# Mutating a nanobody against a thioredoxin-like protein from Arcicella

The nanobody covers a surface of the Arcicella thioredoxin-like protein that is built mostly from loops, with short stretches of helix, and mixes aromatic, polar and charged side chains.

Target sequence: MKPLQKLICLSFLLAFLAFKADTNIDLQTKAKSEHKNIVVYFCGSDWCSICTKFKKSFLVKTEVETLLQSQYVYYVADFPQRTKLEPNLEKYNEFLADKLNPEGEFPLLVIADENLVVKEKIHATLSEDLAFQKLKNNGK

Starting nanobody sequence: QVQLVESGGGLVQAGGSLRLSCAASGSISGKHSMGWYRQAPGKQRELVAAILSSGHTDYADSVKGRFTLSRDNAKNTVYLQMNSLKPEDTAVYYCNVVFRPGYWGQGTQVTVSS

In silico complex, binder last:
């Protein structure tokens, strides 16, 4: 076997041994590495009518979406009742709710630092202008 | 640790009514979003009704107009009034905080005979 073919075969063995054991979502590691705060959106995508309204009226606006994607590590913590989440994803969303949403409010945007310490909460009843201002003011 | 105790189930004829109670202990308050769920034999547990901390309620289409969810914060209790019951409403009924599907009580059996 040529030396390059041995290297390719070894690379395939290494890739095969590097199994994806699970989908690993680690907001803290990503936030620390990117030097960003975290925004978590708590929702019930297939049952919560006020969550759907909040998404359609605020979160899908271009300026809001751009701000969330550029200034934050943005994560949607969904709690569906008709679709099944991957078990590790479901467990991670429960962990985030325990840390950031212990009262179980829906919908809720939580702004947290890279250690999951809450900085701000944005409820659906807050005016869109004030909600946007809170997002602008807590970006890094 | 929070404990949720369901009660009020029983055997009822189609068209009848039952009122289920969910008594919470520990740190559950009127601020929590609470749900009633049901599980029929061989089926997945499904959300039947939810009451959000804001007081907003959502219902599954199959029960809308027949079931009414209410909360009594003084008693730390959530109620599900079930009217016009149908055989397909037969299930074990559970209450829970909406975001904690891993913490389930024993439930209360509702059986609707035709």
């Amino acid at each position: 076997m040529k030396p390059l073919q041995k290297l390719i075969c070894l690379s395939f063995l290494l890739a095969f041994l590097a199994f994806k054991a699970d989908t690993n979502i680690d907001l803290q590691t990503k936030a620390k590495s990117e030097h960003k705060n975290i925004v978590v959106y708590f929702c019930g995508s297939d049952w919560c009518s006020i969550c759907t309204k909040f998404k359609k009226s605020f979160l899908v606006k271009t300026e809001v979406e751009t701000l969330l994607q550029s200034q934050y590590v943005y994560y949607v913590a969904d709690f569906p009742q008709r679709t099944k989440l991957e078990p590790n994803l479901e467990k991670y969303n429960e962990f985030l709710a325990d840390k950031l949403n212990p009262e179980g409010e829906f919908p809720l945007l939580v702004i947290a630092d890279e250690n999951l310490v809450v900085k701000e909460k944005i409820h659906a009843t807050l005016s869109e202008d004030l909600a946007f201002q809170k997002l602008k003011n807590n970006g890094k | 640790q929070v404990q949720l105790v369901e009660s009020g189930g029983g055997l009822v004829q189609a068209g009848g009514s039952l009122r289920l109670s969910c008594a919470a202990s520990g740190s559950i308050s009127g601020k929590h979003s609470m749900g009633w769920y049901r599980q029929a034999p061989g089926k997945q547990r499904e959300l039947v009704a939810a009451i959000l901390s804001s007081g907003h309620t959502d219902y599954a289409d199959s029960v809308k107009g027949r079931f009414t969810l209410s909360r009594d914060n003084a008693k730390n209790t959530v109620y599900l009034q079930m009217n016009s019951l149908k055989p397909e409403d037969t299930a074990v009924y559970y209450c829970n905080v909406v975001f904690r599907p891993g913490y389930w009580g024993q439930g209360t059996q509702v059986t609707v005979s035709s």

All structures and outcomes here are computed, not measured, with each effect judged by comparing predicted interfaces. Numbering is sequential along each chain and follows no antibody scheme. Each mutant is made from, and compared with, the best design so far, called the working design.

## 1. H56M, V98S and P101H

Predicted engagement of the target by the H56M, V98S and P101H mutant wanes sharply. Binder Met56 still touches target Ile50 but lacks the histidine's hydrogen bond to Ser49. In CDR3, Ser98 gives up valine's contacts with target Trp47 and Phe106, while binder His101 reaches target Glu90. Either loss could contribute, and the starting sequence remains the working design.

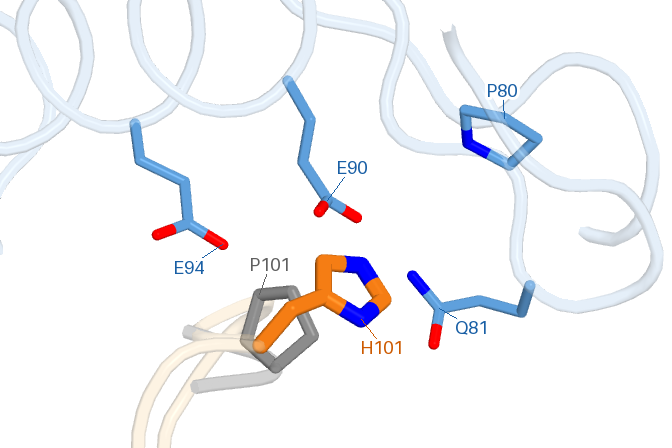
P101H beside target Glu90 and Glu94, with the old side chain gray, the new one orange and target residues blue. Each close-up shows one of several predicted models, with close polar atoms joined by dashes; some don't hold up in repeat predictions, and the text doesn't count them.

## 2. D58L, V98I and F99L

If D58L, V98I and F99L are introduced, binding is expected to stay about the same. Binder Leu58 trades hydrogen bonding to target Ser49 for contact with Trp47 and Cys48. The binder's Ile98 and Leu99 keep their predecessors' partners, suggesting that this largely nonpolar patch accepts other hydrophobic shapes. The mutations are not kept.

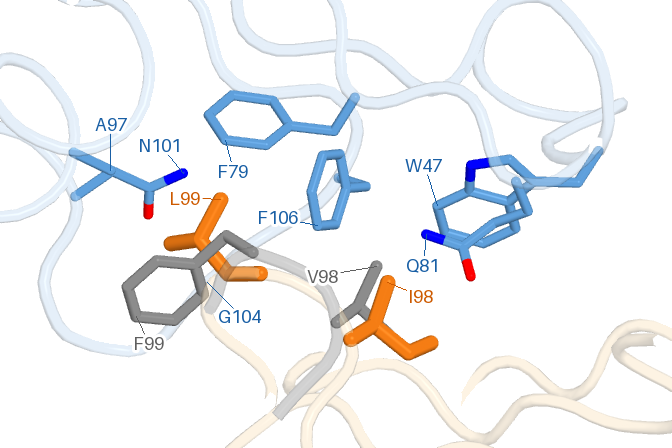
F99L and V98I near target Trp47, Phe79 and Phe106.

## 3. K31Y, S33E and S53K

With K31Y, S33E and S53K in place, predicted binding is far weaker than for the working design. Previously, binder Lys31 touches target Glu103, and binder Ser33 hydrogen-bonds to the target's Gly104 backbone. The mutant cannot be placed reliably, so repulsion between its Glu33 and this acidic loop is only a conjecture.

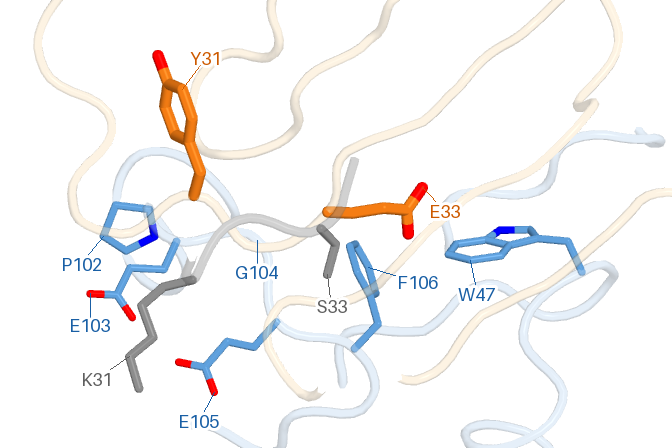
S33E and K31Y laid onto the earlier pose, beside target Glu103, Gly104 and Glu105.

## 4. S33N

Modelled engagement by the S33N mutant intensifies. Binder Asn33 keeps the hydrogen bond to the target's Gly104 backbone. Elsewhere, binder Val98 gains target Gln81, while binder His32 and Leu52 lose their packing against target Glu103 and Phe106, respectively. These small shifts do not clearly explain the gain. S33N is carried forward.

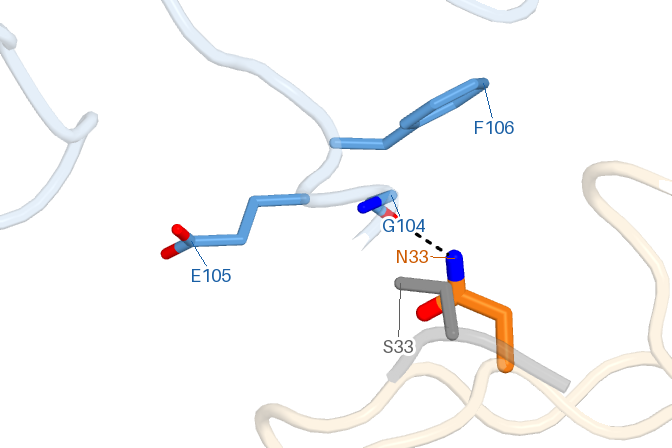
S33N next to target Gly104, Glu105 and Phe106.

## 5. N33Y and F99G

If N33Y and F99G are introduced, binding is predicted to improve. Binder Tyr33 exchanges the bond to target Gly104 for aromatic contact with Trp47 and Phe106. The binder's Gly99 hydrogen-bonds through its backbone to target Gln81, and its Lys31 gains a salt bridge to target Glu105.

With the phenyl ring gone, binder Arg100 lies against the ring's former partners, target Phe79, Ala97 and Phe106, so glycine may make room for it. Both mutations enter the working design.

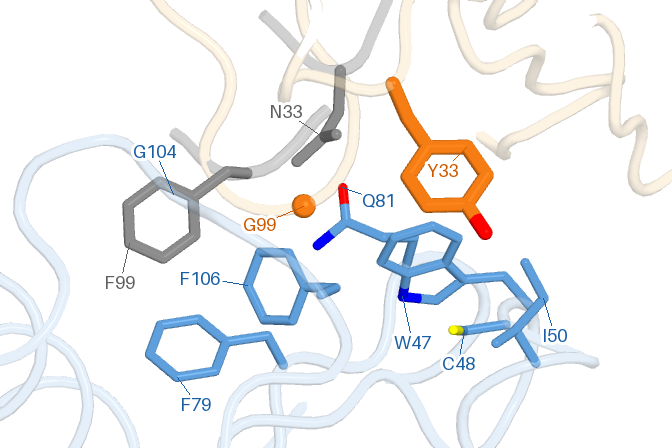
F99G and N33Y with target Trp47, Phe79, Gln81 and Phe106.

## 6. A50L, D58E and R100S

With A50L, D58E and R100S in place, computed binding is far weaker, and no dependable binding orientation emerges. Serine is too short to reproduce binder Arg100's packing and has no charge to pair with target Glu94 and Asp98. This is a plausible cause, although the bulkier binder Leu50 might also crowd target Trp47.

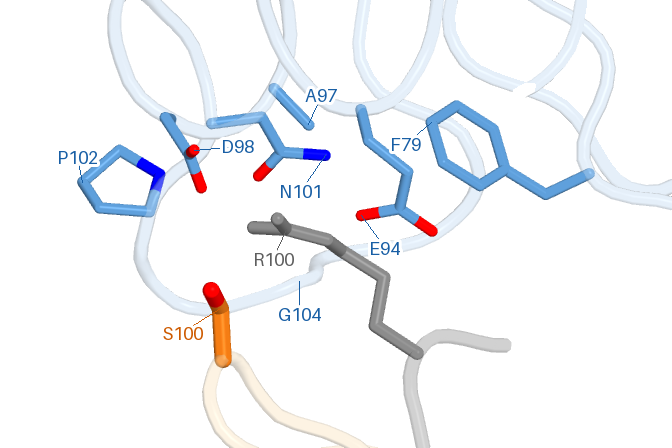
R100S laid onto the earlier pose, near target Phe79, Glu94 and Asp98.

## 7. K31R

Predicted engagement by the K31R mutant falls steeply. Binder Lys31 forms a salt bridge with target Glu105, whereas the mutant's position on the target is uncertain. Arginine retains the positive charge, so the contacts offer no clear explanation.

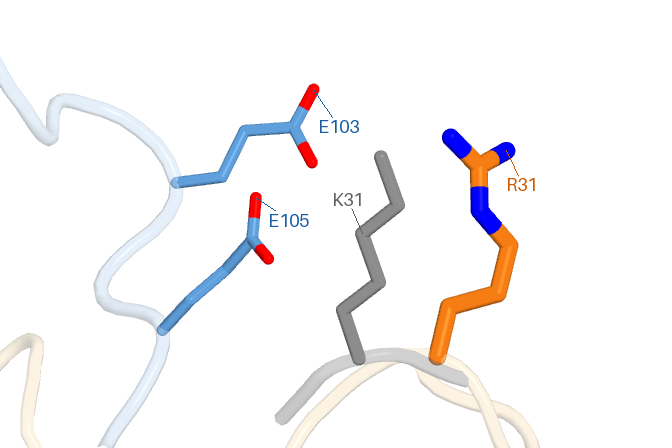
K31R laid onto the earlier pose, beside target Glu103 and Glu105.

## 8. H32I, Y33S and G99F

If H32I, Y33S and G99F are introduced, binding is expected to weaken. The side chain of binder Ile32 cannot make histidine's hydrogen bond to the target's Glu103 backbone. Binder Ser33 and Phe99 recover their starting contacts, but the nanobody shifts and loses its salt bridge to target Glu105. The result fits a preference for the tyrosine and glycine pairing, without isolating it.

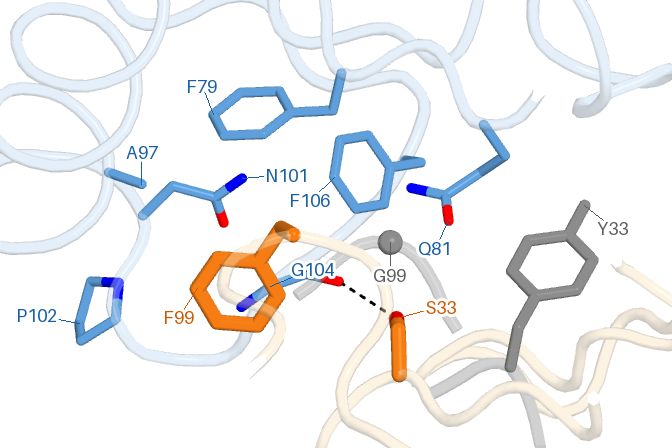
G99F and Y33S near target Phe79, Gly104 and Phe106.

## 9. K31R, H32Y and D58E

With K31R, H32Y and D58E in place, predicted binding is stronger than for the working design. Binder Arg31 rests against target Glu105 and His123 without the former salt bridge, and binder Tyr32 replaces a hydrogen bond to target Glu103 with packing. The binder's longer Glu58 preserves hydrogen bonding to target Ser49 and touches Cys48 instead of Trp47.

All three are carried forward. Because K31R alone fares badly, its effect appears to depend on the accompanying mutations.

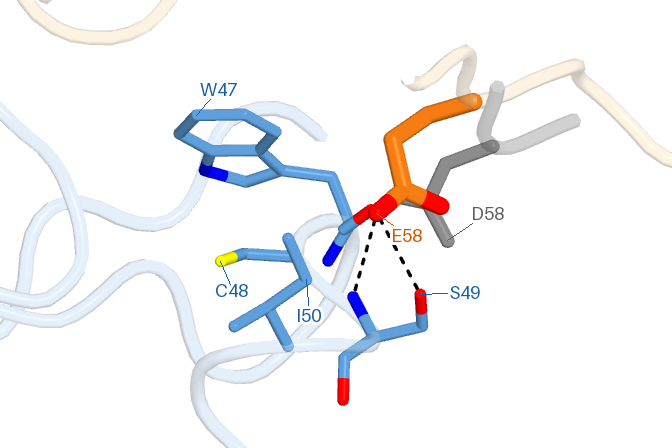
D58E beside target Trp47, Cys48, Ser49 and Ile50.

## 10. Y33S and P101S

Computed engagement by the Y33S and P101S mutant wanes greatly. Binder Ser33 abandons target Trp47 and Phe106 for hydrogen bonds to the Glu103 and Gly104 backbone, while binder Ser101 bonds to target Glu94. The pose shifts, and framework Leu47 loses target Arg82. The new polar contacts apparently fail to compensate.

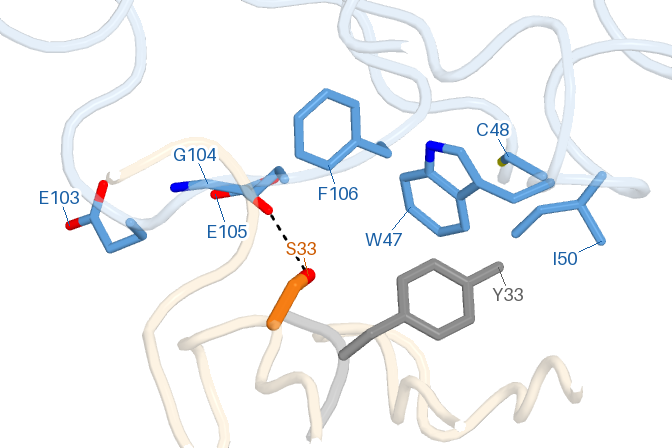
Y33S with target Trp47, Glu103, Gly104 and Phe106.

## 11. S53T, V98F and P101S

If S53T, V98F and P101S are introduced, binding is predicted to weaken severely. Binder Phe98 loses valine's contact with target Trp47 and only grazes Gly104 and Phe106. Binder Thr53 reaches target Glu105, but the nanobody moves and again releases target Arg82. The ring may be too large for valine's place.

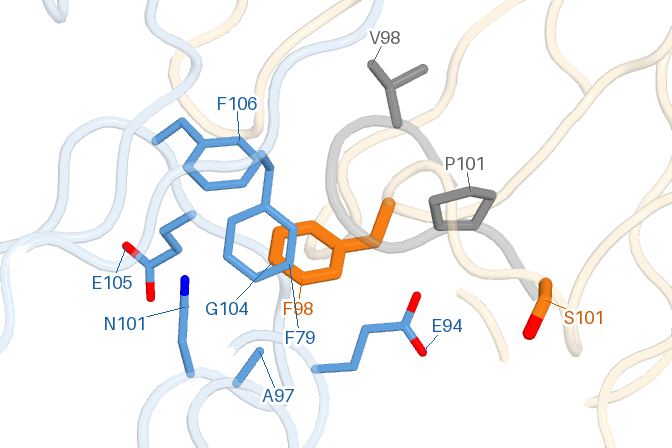
V98F and P101S, with the old binder laid onto the new pose, near target Glu94, Gly104 and Phe106.

## 12. Y33S

With Y33S alone in place, modelled binding is far weaker than for the working design. Serine bonds to the target's Gly104 backbone but no longer covers Trp47 and Phe106, and binder Gly99 loses its bond to target Gln81. This mutant isolates the tyrosine's importance in the working design: its ring probably both buries aromatic surface and helps position the rest of the interface.

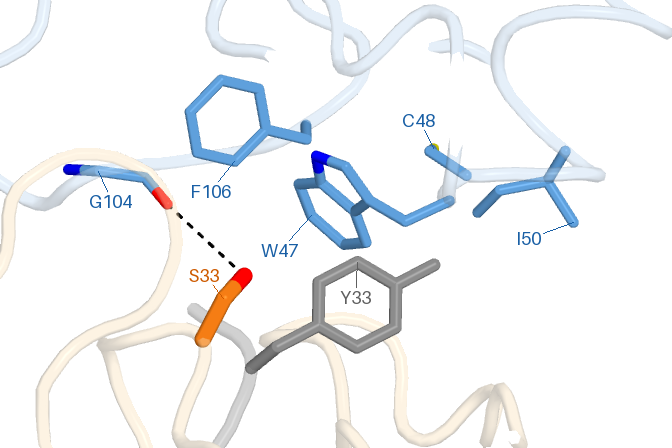
Y33S beside target Trp47, Gly104 and Phe106.

## 13. V98I and G99N

Predicted engagement by the V98I and G99N mutant drops sharply. Binder Ile98 keeps target Trp47. Binder Asn99 replaces glycine's bond to target Gln81 with contacts to Phe79 and Phe106, while binder Arg100 loses Phe79. Since V98I also appears in the neutral mutant 2, albeit in another background, competition between asparagine and arginine seems the likelier cause.

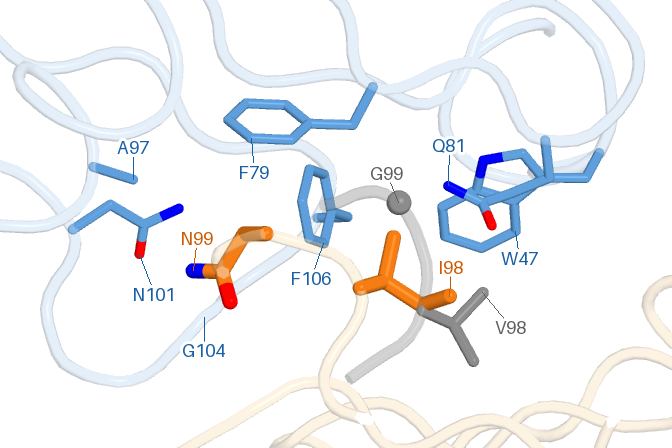
G99N and V98I, with the old binder laid onto the new pose, near target Trp47, Phe79 and Phe106.

## 14. Y32F, Y59L and G99D

If Y32F, Y59L and G99D are introduced, binding is expected to weaken greatly. Beforehand, binder Tyr32 lies against target Glu103 and binder Tyr59 merely brushes target Arg82. Binder Asp99 would put bulk and negative charge near an aromatic patch with acidic borders, but the modelled complex is too uncertain to confirm this explanation.

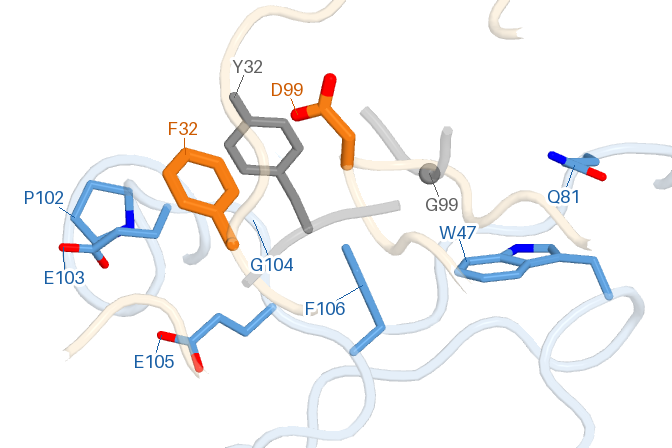
Y32F and G99D with target Gln81, Glu103 and Phe106.

## 15. R31K, Y33T and R100K

With R31K, Y33T and R100K in place, predicted binding is weaker. Binder Thr33 still touches target Trp47 and Phe106, while binder Lys31 loses target Glu105 and His123. Of arginine's contacts, binder Lys100 retains only the salt bridge to target Asp98. Charge alone seems not to replace the flat guanidinium group, which can both pack and donate hydrogen bonds in several directions.

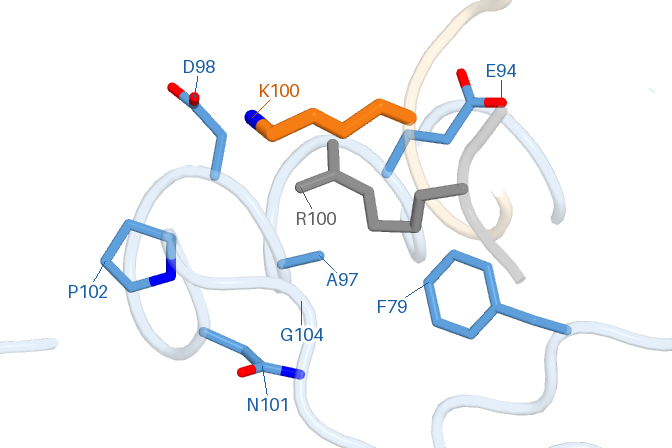
R100K near target Phe79, Glu94, Asp98 and Asn101.

## 16. Y33L, Y59F and R100T

Modelled engagement by the Y33L, Y59F and R100T mutant wanes steeply. Binder Leu33 keeps target Phe106 but misses Trp47, and binder Phe59 makes no lasting contact. The binder's short, neutral Thr100 touches target Glu94 but forms no salt bridges, and the pose shifts. Losses in both CDR1 and CDR3 probably contribute.

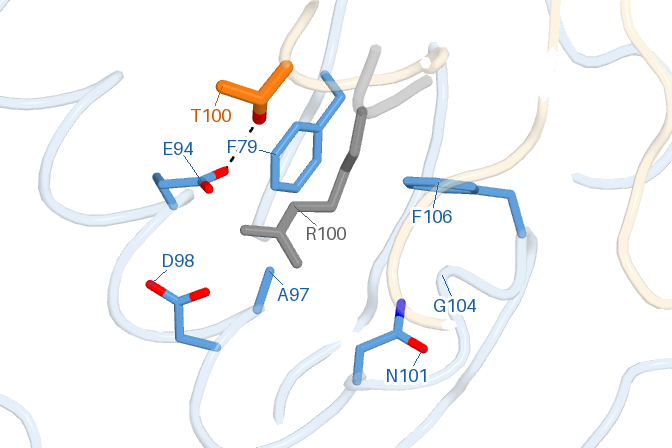
R100T near target Phe79, Glu94, Asp98 and Phe106.

## The final design and what the target favors

The best design is mutant 9, which differs from the start by K31R, H32Y, S33Y, D58E and F99G. It is predicted to bind far better than the starting nanobody, and its interface is modelled with confidence.

Final sequence: QVQLVESGGGLVQAGGSLRLSCAASGSISGRYYMGWYRQAPGKQRELVAAILSSGHTEYADSVKGRFTLSRDNAKNTVYLQMNSLKPEDTAVYYCNVVGRPGYWGQGTQVTVSS

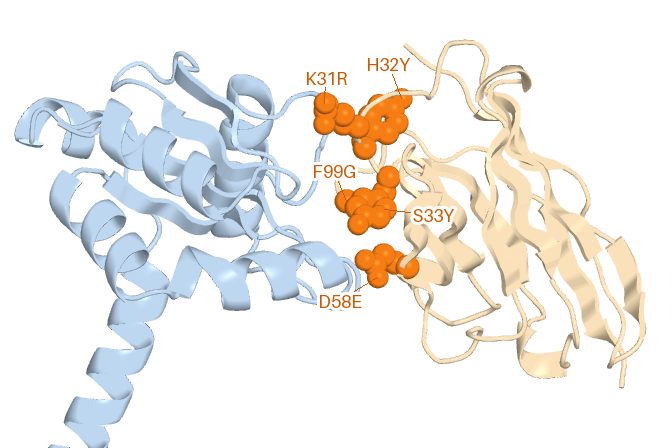
The final complex, with the target pale blue, the binder pale orange and side chains that differ from the start as orange spheres.

The predictions most clearly favor tyrosine at binder position 33, spanning target Trp47 and Phe106. Alongside it, on the evidence of combined mutations, they favor glycine at 99 and arginine at 100. That arginine covers target Phe79, Ala97 and Phe106, pairs with Glu94 and Asp98, and hydrogen-bonds to the Asn101 backbone.

Around this core, the favored binder has a modest hydrophobic side chain at 98 against target Trp47, and an acidic one at 58 bonding to target Ser49, although leucine there is tolerated in one combination. Its Arg31 and Tyr32 lie along the target's acidic loop, while its framework Tyr37 and Leu47 hold target Gln81 and Arg82.

The predictions disfavor shrinking Tyr33 to serine. They also disfavor combinations that replace Arg100, restore a side chain at 99, or put serine or phenylalanine at 98. Even a conservative exchange such as K31R is best judged together with the mutations that accompany it.